# Mutations in a minibinder against a Myb/SANT-like domain-containing protein

The target was a Myb/SANT-like domain-containing protein from Kingdonia uniflora.

Target sequence: MLYIYFVLCKRELDTSKDAGSGLSKASWAKIREEYNAKFNLTREPKYFSNVWFYQKAKCNAWTWLLRRTGNDFNAETRTFHLPPEEWDALIKINENVSTFRKCGLLHEDLMEAIFASRVATEDV

Starting binder sequence: SQAAFDAKMIKYFDEVTPKLFTDDPSDTARNIAEYAIATGSPLADKISAKADEHLALAASGEPGSEEKAQAAAISLMFLLENVINDKVEEILQ

Predicted starting complex, target first:
Amino acid sequence: MLYIYFVLCKRELDTSKDAGSGLSKASWAKIREEYNAKFNLTREPKYFSNVWFYQKAKCNAWTWLLRRTGNDFNAETRTFHLPPEEWDALIKINENVSTFRKCGLLHEDLMEAIFASRVATEDV
Amino acid sequence: SQAAFDAKMIKYFDEVTPKLFTDDPSDTARNIAEYAIATGSPLADKISAKADEHLALAASGEPGSEEKAQAAAISLMFLLENVINDKVEEILQ
């Protein structure tokens, strides 16, 4: 379900001529129609913008982690193999990265393609 | 293996989140707290407190409270992912 959400978002971004503003009202309507039809659901428009906001925040936390620990990234598992004390220190600074201790960013390639070029420079 | 954990995370997240997430962030906050309690998560108290924080901010009407309510909603999502991580680890162990 989340994979299809990202595929639809990526498609609409790729067909948009207005870079950097996110998805248009028309694009959200297409995403909603196709997503609801695919899964036989009746999700309201706000559901899709809410998911976007949550996943953008998750991508921001992942990007923050990459900048701090990129040399320790394991490309085979797509995770960080850090000692427990290093994880504890990172989580103390940014609690949002605690989930990445056990697995990397799910659907990483799609999420980075969608959000990484649109991420504001903010502390997470 | 990491591939098995990742596949289970994807499947479990897809099974759980449609039941909890709604158009209303306040309903979502309540649903996440109820889920954490029902599953016996050690994070249930922290999640319940964050859900109460969100609800109070959403009802406040004070300047800046909407942004703070949204930040609390994001924190609930990250806490929910920790609950799901713990469940998947338990299933695979």

All structures and effects on binding described here are a prediction model's estimates, presumably reasonable but never measured.

1. The mutation F13→Y added a hydroxyl to a phenylalanine in binder helix 1 that had no steady contact with the target. The variant was predicted to bind more tightly and became the parent, the design on which further mutations were made. Y13 lay against target L2 and hydrogen-bonded to target Q55, suggesting that the hydroxyl anchored an otherwise unengaged ring.

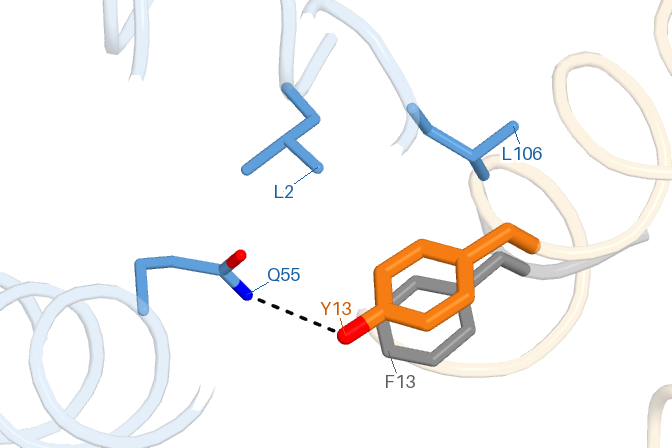
F13→Y with target L2, Q55 and L106, showing the old side chain in gray, the new one in orange and target residues in blue. Only one of the repeated predictions is pictured each time, with dashes for its possible hydrogen bonds; the text goes by what most predictions agree on, which may be fewer bonds.

2. In binder helix 4, I74→V shortened an isoleucine that rested on target A57. Predicted binding was essentially unchanged, and the parent was kept. Valine reached both F53 and A57 of the target, so the extra carbon of isoleucine seemed dispensable.

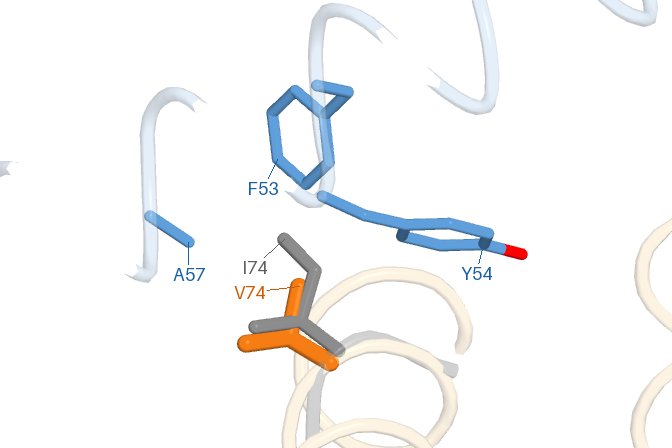
I74→V with target F53, Y54 and A57.

3. M77→Q placed an amide in helix 4 where methionine had lain against target Y54. Predicted binding improved, and the mutation was carried forward. Q77 kept that contact, while binder F78 and E81 also met Y54, the latter with a hydrogen bond. Binder M9, F21 and T22 lost contacts with target C103, Y54 and N50, respectively. A more polar residue may have better suited the surroundings of the tyrosine's hydroxyl.

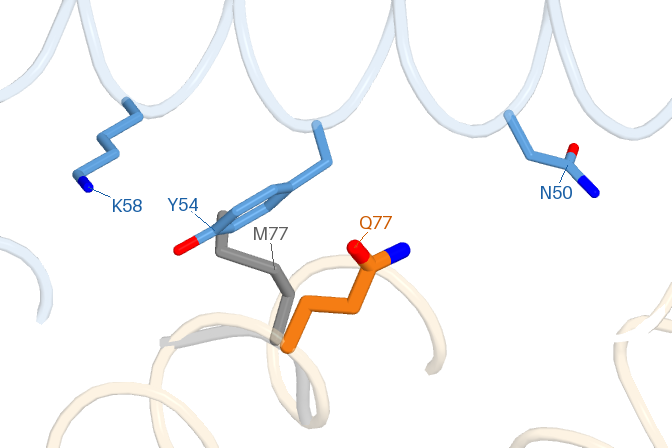
M77→Q with target N50, Y54 and K58.

4. This trial combined M9→K and P18→A in helix 1 with S75→Q in helix 4. M9 had touched target L106, P18 had touched target M1 and made a backbone hydrogen bond to target R43, and S75 had no regular partner. The combination was predicted to bind more tightly and became the parent. K9 lay along target C103 and L106, although near the like charge of target K58. A18 kept only the M1 contact, Q75 hydrogen-bonded to target N96, and binder P25 now met target K46. The new hydrogen bond or the packing of lysine's hydrocarbon stem may have helped, but no mutation was tested alone.

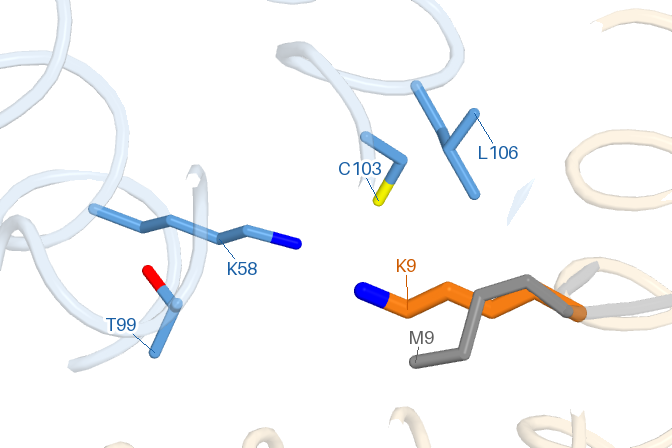
M9→K with target K58, T99, C103 and L106.

5. E89→Q neutralized a helix 4 glutamate that leaned on target K102 and formed a salt bridge with it. Predicted binding stayed about level, so E89 was retained. Glutamine hydrogen-bonded to the same lysine, which perhaps compensated for the lost ion pair.

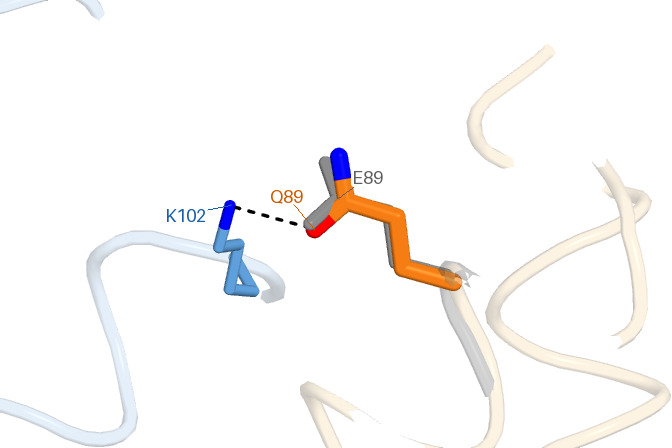
E89→Q with target K102.

6. Q77→T substituted a short, branched residue for the glutamine that met target Y54 through packing and a backbone hydrogen bond. The variant was predicted to bind about as well as the parent and was not adopted. Threonine still touched Y54 without that bond. Binder F78 and E81 lost their links to Y54 while binder F21 regained one, so losses and gains may have balanced.

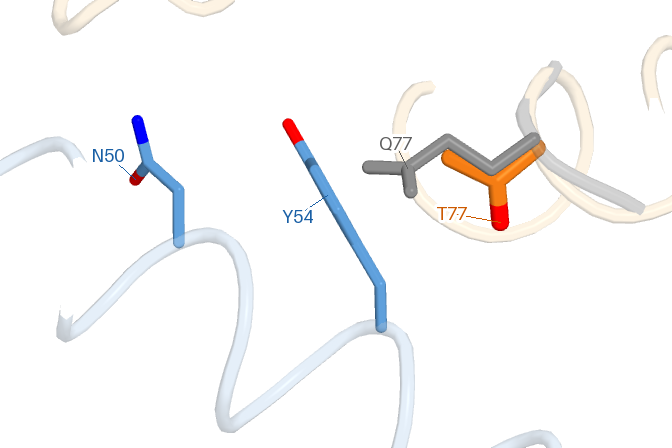
Q77→T with target N50 and Y54.

7. E81→D shortened a helix 4 glutamate that hydrogen-bonded to target Y54, touched target T99 and formed a salt bridge with target K58. There was no clear change in predicted binding, and the parent stood. Aspartate preserved the salt bridge and hydrogen-bonded to T99 instead of Y54. Either length of acid apparently served beside this lysine.

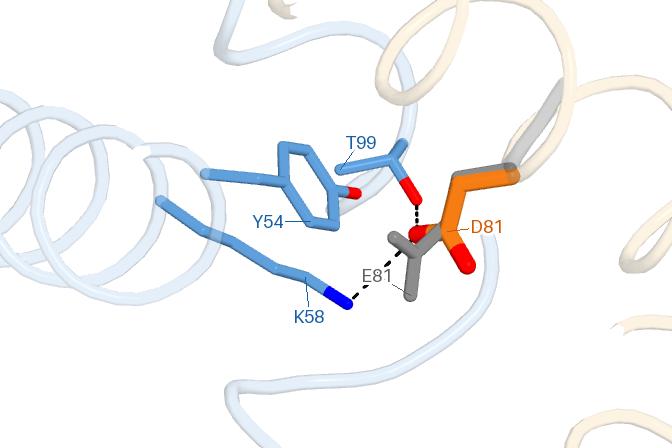
E81→D with target Y54, K58 and T99.

8. Q77→Y put an aromatic ring in place of the glutamine beside target Y54. Predicted binding was much the same, and glutamine was kept. Tyrosine maintained both the packing and the backbone hydrogen bond. Since glutamine, threonine and tyrosine fared alike, a polar group may have mattered more here than size.

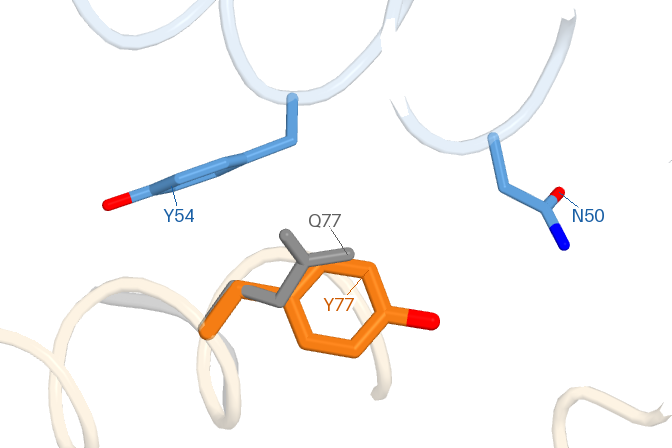
Q77→Y with target N50 and Y54.

9. K11→A trimmed a helix 1 lysine that had no lasting contact with the target. The mutation left predicted binding unchanged and was set aside. Alanine found no partner either, as expected of a position outside the interface.

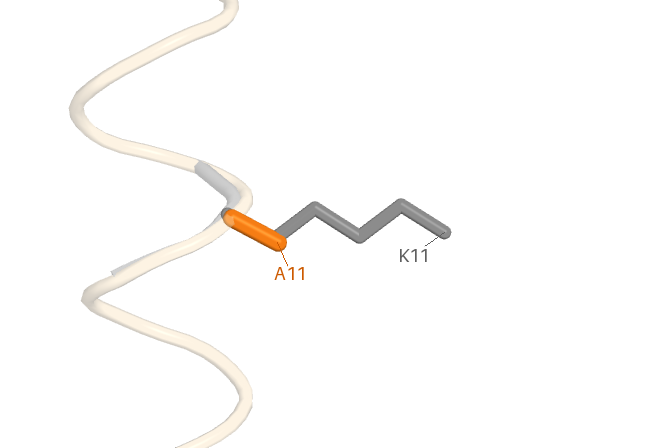
K11→A, with no target residue near enough to be drawn.

10. I74→R introduced a charge where isoleucine lay against target F53 and Y54 in the current parent. Predicted binding held steady, and isoleucine stayed. Arginine touched both aromatic residues, probably using its hydrocarbon stem to supply the modest nonpolar surface that isoleucine and valine also offered.

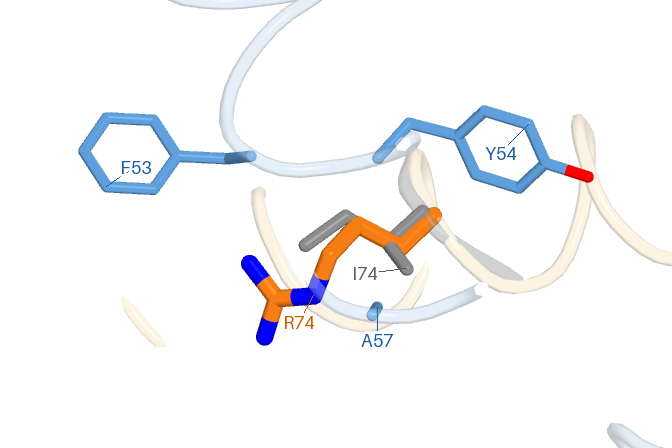
I74→R with target F53, Y54 and A57.

11. In helix 1, I10→E replaced an isoleucine that contacted target L106 and H107. The variant roughly matched the parent in predicted binding and did not replace it. Glutamate gave up the packing but hydrogen-bonded to H107, apparently an even exchange.

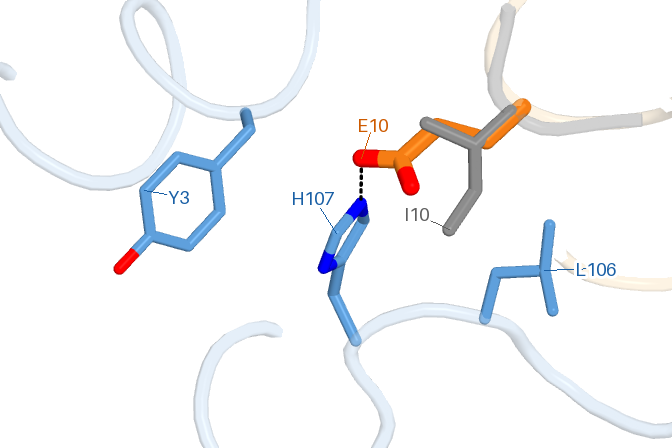
I10→E with target Y3, L106 and H107.

12. D14→W exchanged a small helix 1 acid for a bulky ring. The aspartate had touched target M1 and hydrogen-bonded to the backbone of target M1 and L2. The variant was predicted to bind more weakly and was dropped. Tryptophan still touched M1, but the backbone bonds disappeared, as did the packing of binder I10 and the bond from binder Y13 to target Q55. The carboxylate had probably held the start of the target chain in place, and the larger ring may also have disturbed its neighbors.

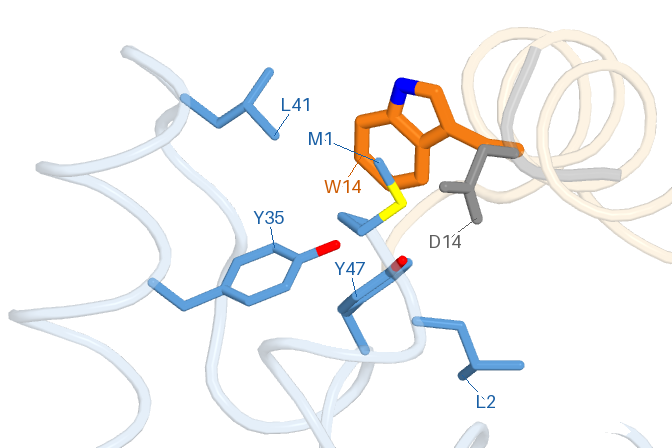
D14→W with target M1, L2, Y35, L41 and Y47.

13. D6→N removed the charge from a helix 1 aspartate lying against target L106. Predicted binding was about the same, so the parent remained. Asparagine made the same contact, which suggested that it depended on shape more than charge.

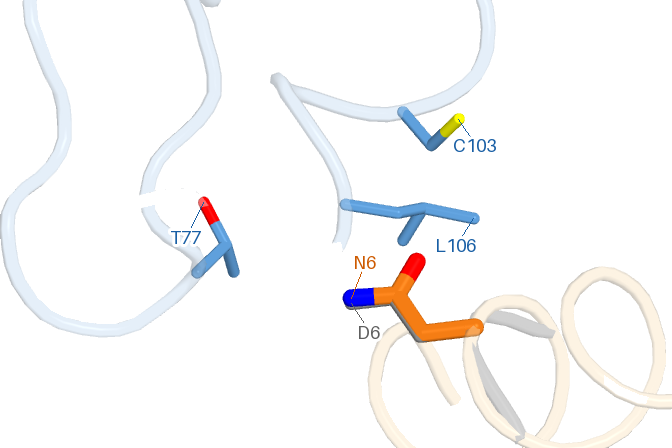
D6→N with target T77, C103 and L106.

14. F21→L altered a binder loop residue that rested on target Y47 and made a backbone hydrogen bond to target R43. No real difference in binding was predicted, and phenylalanine was retained. Leucine lost the Y47 contact but kept the hydrogen bond, implying that the aromatic pairing contributed little.

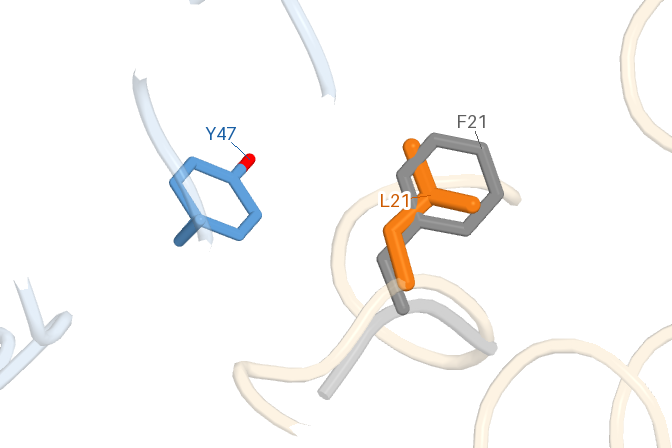
F21→L with target Y47.

15. N82→T replaced a helix 4 asparagine that touched and hydrogen-bonded to both S98 and T99 of the target. Predicted binding was effectively unchanged, and N82 was kept. Threonine only grazed those residues, but binder N85 gained a hydrogen bond to T99 that may have offset the loss.

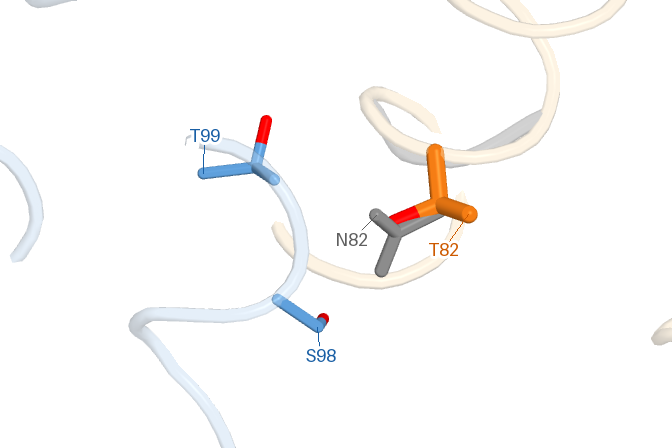
N82→T with target S98 and T99.

16. I74→V, F78→D and N85→R were made together in helix 4. I74 had touched target F53 and Y54, while F78 had sat among target Y54, A57, K58, A61, N96 and T99. N85 had touched target K102 and hydrogen-bonded to the backbone of T99. Predicted binding was greatly reduced, and the variant was discarded. The binder could not be placed reliably on the target, leaving its new contacts unknown. Putting a carboxylate into the phenylalanine's partly nonpolar pocket was a plausible cause, especially as I74→V had been tolerated earlier, but its effect could not be separated from that of N85→R.

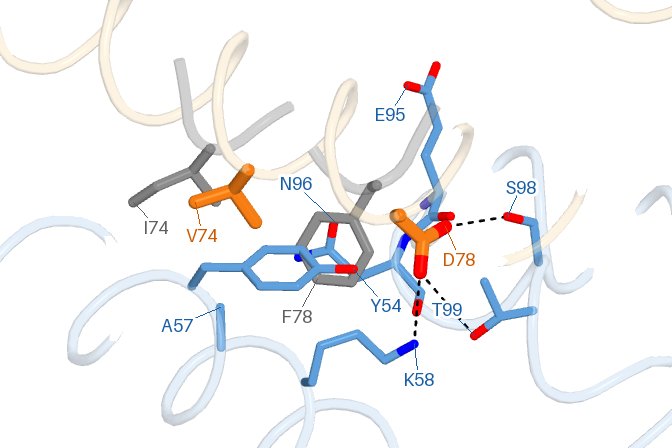
F78→D and I74→V with target Y54, A57, K58, E95, N96, S98 and T99.

17. A29→L in helix 2 accompanied E81→D and N85→D in helix 4. A29 had no consistent target contact, E81 had engaged target Y54, K58 and T99, and N85 had met target T99 and K102. The variant was predicted to bind more weakly, so the parent was kept. L29 stayed off the interface, D81 retained its bonds to Y54 and K58 but lost T99, and D85 only brushed target T99, K102 and C103. Because E81→D alone had been neutral, a looser hold around T99 involving D85 seemed likely, although an indirect effect of L29 was not excluded.

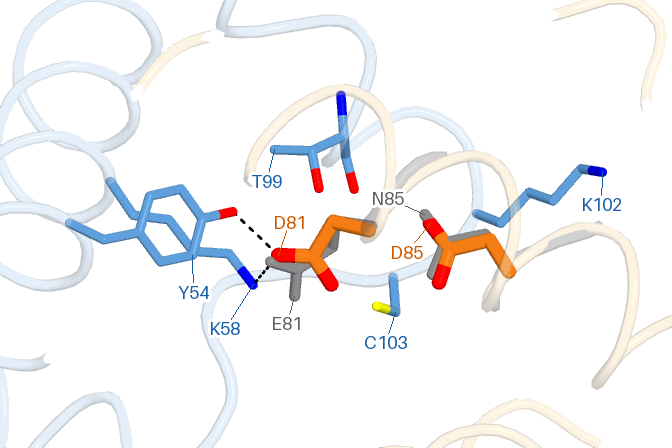
E81→D and N85→D with target Y54, K58, T99, K102 and C103.

The best design was the parent established in trial 4, carrying M9→K, F13→Y, P18→A, S75→Q and M77→Q. It was predicted to bind far more tightly than the starting binder, and its interface was modelled with confidence.

Final binder sequence: SQAAFDAKKIKYYDEVTAKLFTDDPSDTARNIAEYAIATGSPLADKISAKADEHLALAASGEPGSEEKAQAAAIQLQFLLENVINDKVEEILQ

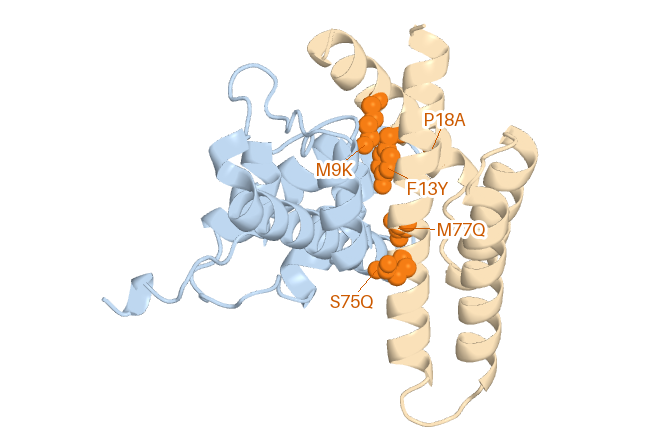
The whole final complex, with the target in pale blue, the binder in pale orange and side chains that differ from the start as orange spheres.

The predictions favored a binder that held this target mainly through helices 1 and 4. In helix 1, they favored tyrosine at position 13 to reach target Q55 and aspartate at 14 to bond to the backbone of target M1 and L2. In helix 4, they favored a polar residue at 77 against target Y54 and, less certainly, a large nonpolar ring at 78 and asparagine at 85 beside target T99. Either acid served at 81 opposite target K58, while binder K9, A18 and Q75 were supported only as a group. Binder positions 6, 10, 11, 21, 74, 82 and 89 tolerated the single substitutions tried, without predicted gain. The predictions argued against a bulky ring at 14 and, on the evidence of combined mutations only, against charged residues at 78 and 85.